The target is a phosphoribosyltransferase domain-containing protein from Ruminococcus sp.

Target sequence: MNRAGMLLLDIFFPNRCDCCGERIPYDRLICDECAAALMKQRVQYRDWAAGRNDLPWENGAVLFSYDETARTGVLQMKDGRRGFSAFSAKLLAEELAELLPADGSTVVTWVPVARSRRRIQGYAHAETLARNTAKELRLPVRDDLLLEQPSETRQHDLTAAERAKYAERFEAGKGKLSGETVLLLDDILTTGATLRRCTELLKVSGAGSVIIAAVCSGRQCRQPISSG

Starting minibinder sequence: DEEFDELAERRFADGMVEMRRKYPRFHPGADLDELLADDEFEPEDKLFLLYLKIHRFYEAQGFSVADTVRELARRVEA

A model of the two together, with the target as the first chain:
Amino acid sequence: MNRAGMLLLDIFFPNRCDCCGERIPYDRLICDECAAALMKQRVQYRDWAAGRNDLPWENGAVLFSYDETARTGVLQMKDGRRGFSAFSAKLLAEELAELLPADGSTVVTWVPVARSRRRIQGYAHAETLARNTAKELRLPVRDDLLLEQPSETRQHDLTAAERAKYAERFEAGKGKLSGETVLLLDDILTTGATLRRCTELLKVSGAGSVIIAAVCSGRQCRQPISSG
Amino acid sequence: DEEFDELAERRFADGMVEMRRKYPRFHPGADLDELLADDEFEPEDKLFLLYLKIHRFYEAQGFSVADTVRELARRVEA
Repeated sequence: MNRAGMLLLDIFFPNRCDCCGERIPYDRLICDECAAALMKQRVQYRDWAAGRNDLPWENGAVLFSYDETARTGVLQMKDGRRGFSAFSAKLLAEELAELLPADGSTVVTWVPVARSRRRIQGYAHAETLARNTAKELRLPVRDDLLLEQPSETRQHDLTAAERAKYAERFEAGKGKLSGETVLLLDDILTTGATLRRCTELLKVSGAGSVIIAAVCSGRQCRQPISSG
Repeated sequence: DEEFDELAERRFADGMVEMRRKYPRFHPGADLDELLADDEFEPEDKLFLLYLKIHRFYEAQGFSVADTVRELARRVEA
């Protein structure tokens, strides 16, 4: 590493924690205090999945409840910041390493965002998250499996019934699978409707199994259950 | 070094987000010289604007964000 290059990097692009905005050392993704707060927000996929008997995917991973520090991190990720995404990808990779088959068949993809992104860089935060997670796991990425059709209609202008139908705009891409396991990334696991649709498309394209992963779960459910 | 490239790209992306949030006048087509003269931009943020101005010149020659930083480092040490 060039010492002058690192100095210039810090001068032009100071490193800041996505969750609190404080300046942090060049080698950190999230400050120690926010990292500790995030660890207190850890949740388990099995808790989200409890009582859900007809899921089309085989297993899943989630990291945090969707509130407080983790909610801030997801909002930053959605807005294009990358520190929280990289931090989350490392944690997801640790958890996913225990879930994924060791047979080399796994490929990584992501849920396209259901909102219109015409002239805005549509790399979408889910794509960034998925690419970071794939790198940590040393897995190949596929960007040819799912498509979001271009939309001329914004979701704000739709009724609830129209929004449900609008969410079905995802289509299978041109890529085909021959029994691979697909690791499917998204930012938030709420009802699972989007992940269900995308999983069904992946299986039509030939996926042998699907493992989903998300940064946060939103237990909209059920009751105001204290997860603490 | 791939770690430096990734770091530079991440930091640049974060800086772009921050500039768009803080300054309504900042957008892809903005005149950077006008922004540099605007007292509403904080001094630290003007450093980002200076980098962006330099990078636009080198980007036209195929330089990445990291390449631009390395080129500037080389010139400082010369």

All structures and effects on binding described here are computed predictions, not measurements.

What happens when the starting binder takes F4L, L7K, E18W and R21Y, all in helix 1?

Predicted affinity falls sharply, and the starting design is kept. Originally, binder F4 and L7 rest against target M6 and L9, while E18 and R21 form salt bridges with target R81 and D79, respectively. The variant cannot be placed reliably on the target. Disturbing a hydrophobic patch along with these charge pairs may be too much, but no single mutation can be blamed.

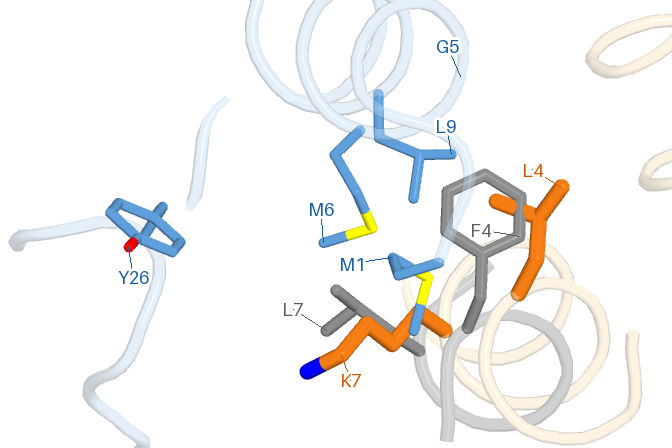
F4L and L7K near target M6, L9 and Y26, with old side chains gray, new ones orange and target residues blue. Only one of the repeated predictions is pictured each time, with dashes for its possible hydrogen bonds; the description keeps to bonds found in a majority of the models.

How does a variant with F4Y, R21A, E44R and E77A fare?

It is predicted to bind far more weakly, with no dependable bound structure, and is dropped. Alanine cannot keep binder R21's salt bridge to target D79. In helix 3, E44R puts a positive charge where glutamate paired with target R16 and R23. Repulsion is plausible, though the mutations at F4 and E77, which touch the target's N-terminal helix, may also contribute.

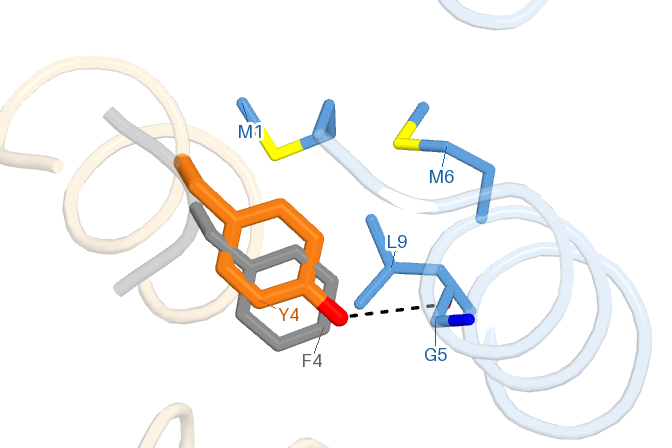
Binder F4Y beside target G5, M6 and L9.

What do F48H and Y51E do in helix 3?

The pair is predicted to destabilize the complex greatly and is not kept. In the starting design, binder F48 lies against target F13, and Y51 against target F12 and F13. The variant's binding mode is uncertain, but a more polar ring and a carboxylate are probably poor partners for these hydrophobic side chains.

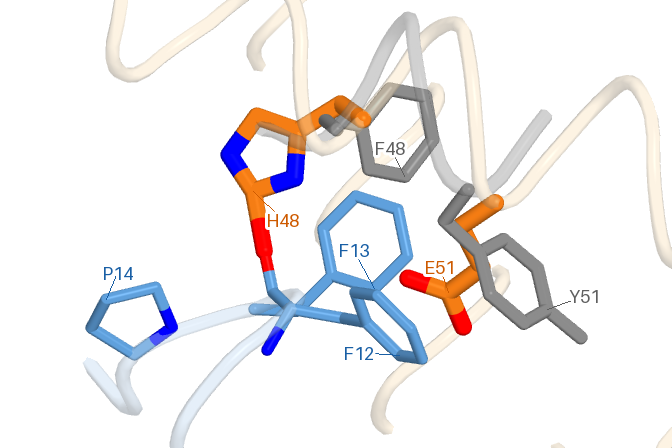
Binder F48H and Y51E with target F12, F13 and P14.

What is the effect of E18Y alone?

Predicted affinity is lower, so E18 stays. This helix 1 glutamate forms a salt bridge with target R81, whereas tyrosine leans on target R16. The new contact apparently does not repay the lost charge pair.

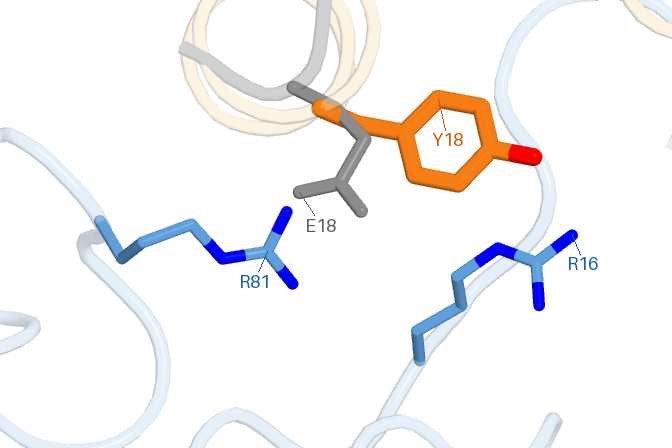
Binder E18Y with target R16 and R81.

What follows from G15Q, in the same helix?

Predicted affinity rises sharply, making this the best design so far. Glycine has no consistent contact with the target, and glutamine only grazes target F12, F13 and P14. Elsewhere, binder V69 gains contact with target F13, while R11 loses a hydrogen bond to the backbone of target Y26. These modest shifts hardly explain so large a gain. Replacing flexible glycine with a helix-favoring residue may also steady helix 1.

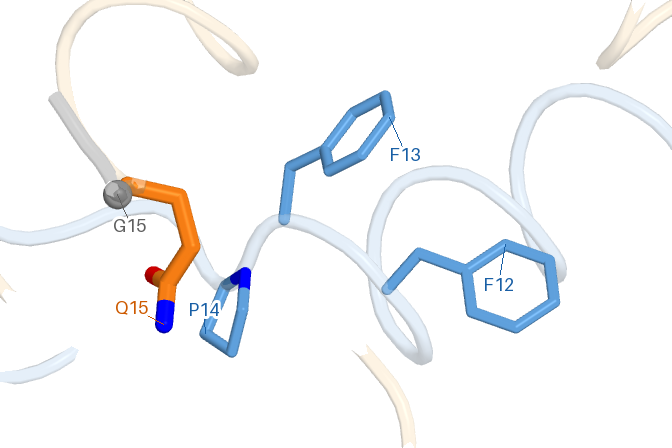
Binder G15Q next to target F12, F13 and P14.

With Q15 in place, how does V76L in helix 4 compare?

Predicted affinity is about the same, and the mutation is not adopted. Valine makes no lasting target contact, while the longer leucine reaches target L8, as binder V69 now does too. Extra hydrophobic contact here seems to add little.

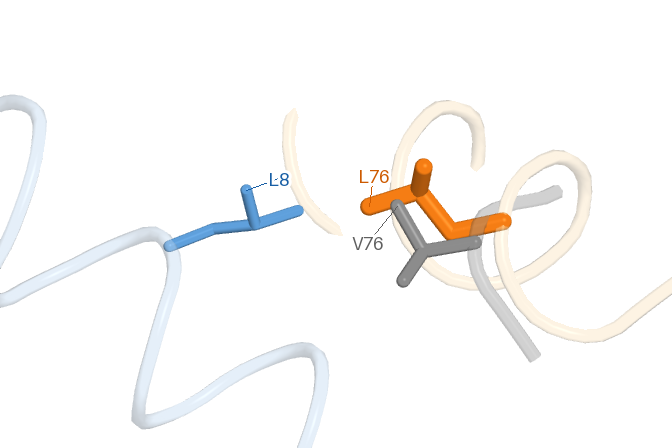
Binder V76L and target L8.

What comes of pairing R21Q with L47A?

The variant is predicted to bind more tightly and becomes the best design so far. Binder R21 hydrogen-bonds to target Q76 and pairs with D79, but also sits near the positive charge of target R81. Glutamine hydrogen-bonds to both Q76 and D79 without that conflict. In helix 3, L47 presses on target I11, while alanine only brushes target I11 and F12. Binder E6 also loses its packing against target K135. Relief of repulsion is a plausible reason for the gain, though neither mutation is tested alone.

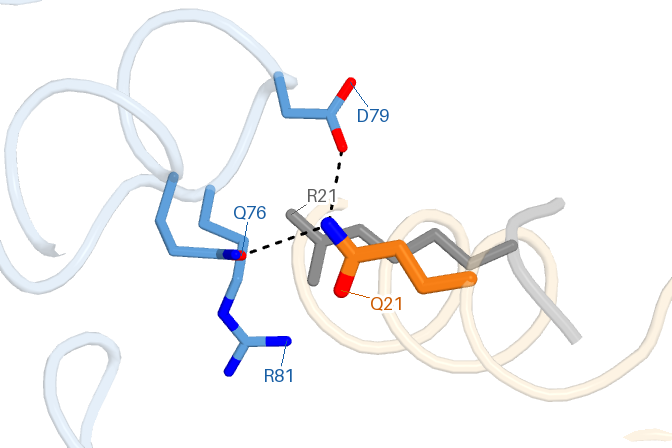
Binder R21Q among target Q76, D79 and R81.

How does the complex respond to R10G, R11I, F12M and V65Y?

Together they are predicted to destabilize it severely, leaving no trustworthy bound arrangement, and none is kept from this variant. Binder R11 normally forms a salt bridge with target D10 and a hydrogen bond to the backbone of target F13, and an isoleucine side chain can make neither. Binder R10 lies along target R82, while binder F12 and V65 touch target F13. Lost polar contacts and a helix loosened by glycine could both matter.

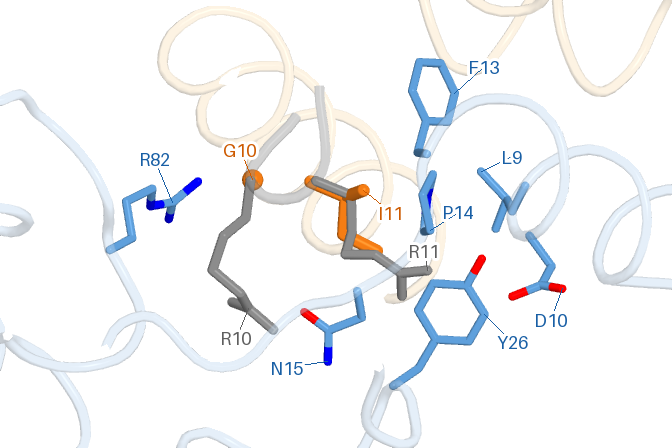
Binder R11I and R10G with target D10, F13, N15 and R82.

What about Q15I together with Y51Q?

Predicted affinity is far lower, and the variant, which has no clear placement on the target, is set aside. In the best design so far, binder Q15 rests on target F13 and Y51 on target F12 and F13. Glutamine at 51 removes an aromatic ring, and branched isoleucine at 15 may fit the helix less well. Either could be responsible.

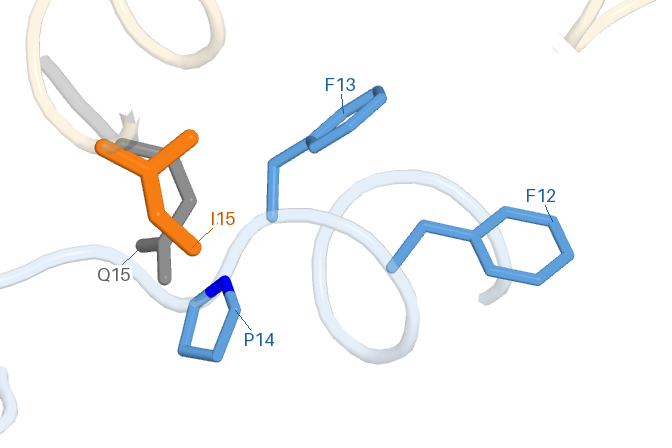
Binder Q15I beside target F12, F13 and P14.

Does Q21N make a difference?

Predicted affinity is essentially unchanged, so Q21 remains. The shorter asparagine keeps the hydrogen bond to target D79 but loses the one to target Q76. This suggests that reaching Q76 is dispensable when a neutral amide still engages D79.

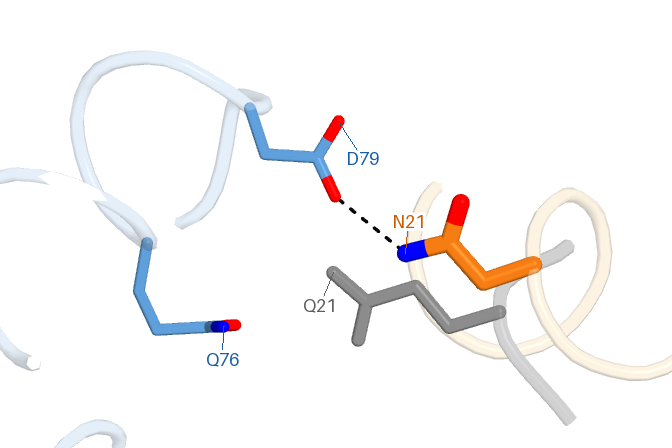
Binder Q21N with target Q76 and D79.

What does Y51V do by itself?

The variant is predicted to bind much more weakly and is discarded. Valine still touches target F12 and F13, and binder A47 gains contact with target F12. However, binder Q15 loses contact with target F13, and L72 with target F12. A large ring at 51 seems to organize the surrounding hydrophobic cluster in a way that a small branched side chain cannot.

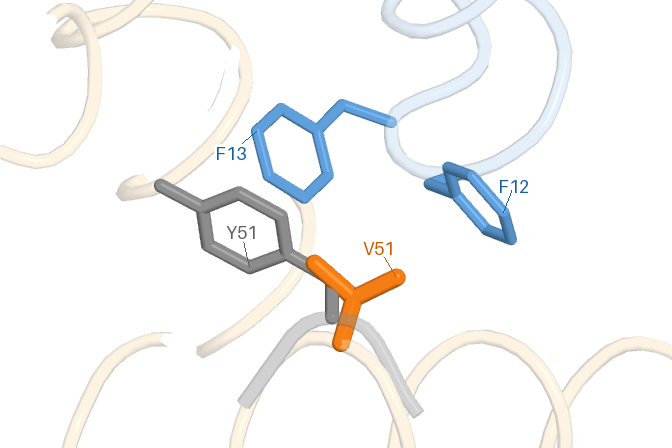
Binder Y51V against target F12 and F13.

Where do L7I and E44A leave the design?

Predicted affinity holds roughly level, and the pair is not carried forward. Binder position 7 moves from target M6 and L9 to target Y26. Binder R11 regains its hydrogen bond to that tyrosine's backbone, and F4 loses contact with target M6. Alanine at 44 gives up the salt bridges to target R16 and R23. Those bridges may be worth little, as exposed charge pairs often are, or the new contacts may offset their loss.

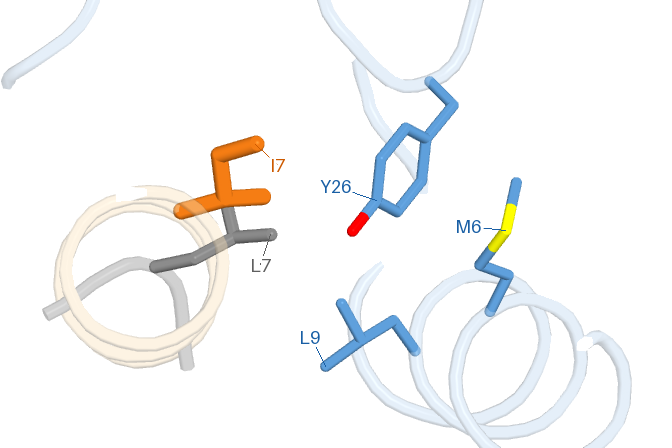
Binder L7I with target M6, L9 and Y26.

What results from combining R20K, E44Y, A73T and E77Y?

Predicted affinity falls, so the best design so far stands. Binder R20 hydrogen-bonds to the backbone of target D79 and E44 pairs with target R16 and R23, but neither replacement holds a regular contact. In helix 4, T73 and Y77 still touch target A4, and T73 gains target G5 as V69 loses it. Since an earlier variant tolerates losing E44's bridges, the cost may lie in the lost backbone bond or the bulkier side chains.

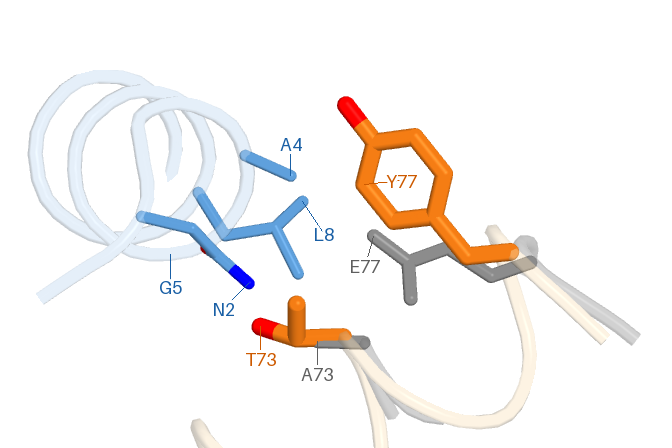
Binder A73T and E77Y near target N2, A4, G5 and L8.

How do A8V, D14N, Y51F and V65Y perform together?

They are predicted to stabilize the complex, and all are kept in the best design so far. Binder A8 only skims target L9 and F13, whereas valine settles against L9. Binder D14 sits near the like charge of target D18. Asparagine hydrogen-bonds to D18 instead, keeping the bond to the backbone of target R82 but losing a backbone hydrogen bond with target R81.

Binder F51 preserves the ring contacts with target F12 and F13, so the tyrosine hydroxyl appears unnecessary, while Y65 loses valine's contact with target F13. Elsewhere, binder Q21 gains a hydrogen bond to target R81, and E6 and A47 gain packing against target K135 and I11, respectively. Less repulsion and closer packing are likely contributors, but the credit cannot be divided.

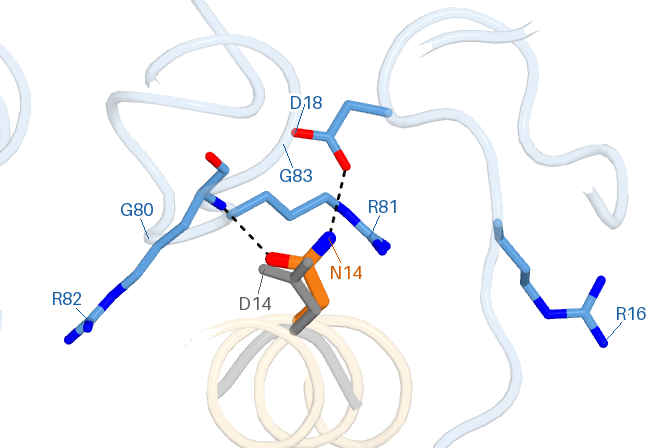
Binder D14N with target D18, R81 and R82.

What changes with V17M and F51H?

Predicted affinity falls steeply, and both mutations are rejected. Binder V17 lies against target D79, G80 and R81. Methionine loses the D79 contact, and nearby binder Q21 loses its hydrogen bonds to target Q76 and D79, although R11 regains its bond to the backbone of target Y26. Histidine at 51 still touches target F12 and F13 but is more polar than phenylalanine. The loss could arise at either site or both.

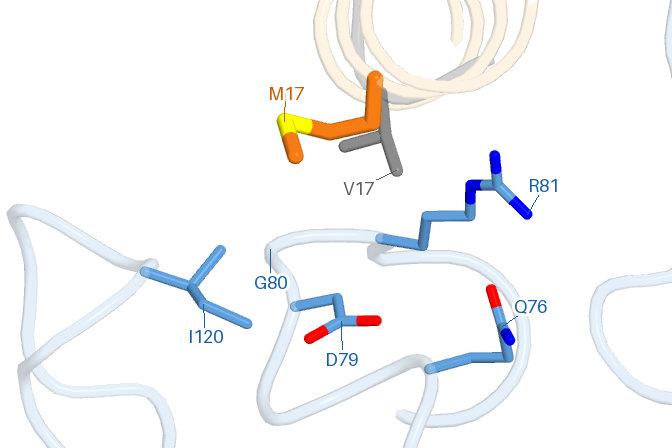
Binder V17M with target Q76, D79, G80 and R81.

Which design is best overall?

It carries A8V, D14N, G15Q, R21Q, L47A, Y51F and V65Y. Its interface is modelled with confidence, and its predicted affinity is far higher than that of the starting design.

Final sequence: DEEFDELVERRFANQMVEMRQKYPRFHPGADLDELLADDEFEPEDKAFLLFLKIHRFYEAQGFSYADTVRELARRVEA

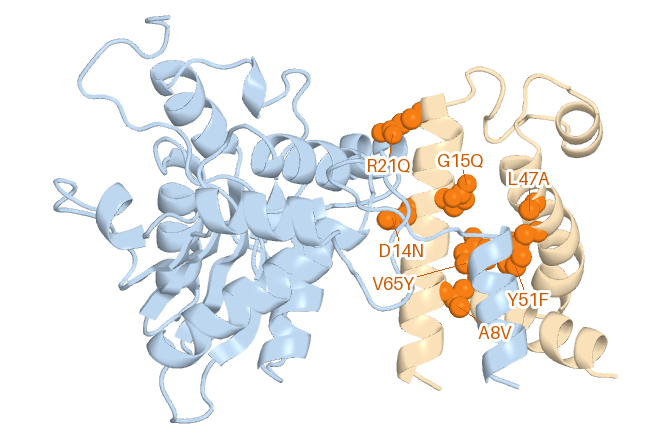
The whole final complex, with the target pale blue, the binder pale orange and side chains that differ from the start as orange spheres.

What does this target want from a binder?

The predictions favor a hydrophobic cluster around target F12 and F13, supplied by binder F12, F48, F51, V69 and L72. Position 51 does best with phenylalanine or tyrosine: valine alone is very costly, and every variant with glutamate, glutamine or histidine there also fares poorly, though alongside other mutations. Beside this cluster, glutamine at 15 is strongly preferred to glycine. Binder L7 and V8 extend the nonpolar surface over target L9.

Along the target's charged surface, the predictions favor matching each side chain to all its neighbors. Binder R11 pairs with target D10, E18 pairs with target R81, and compact V17 fits against target D79 to R81. Neutral amides appear to suit binder positions 14 and 21, where the original charges lie near like charges on the target. The changes to avoid are shrinking the ring at 51, making the aromatic cluster more polar and trading away the salt bridge at 18, and probably also the one at 11.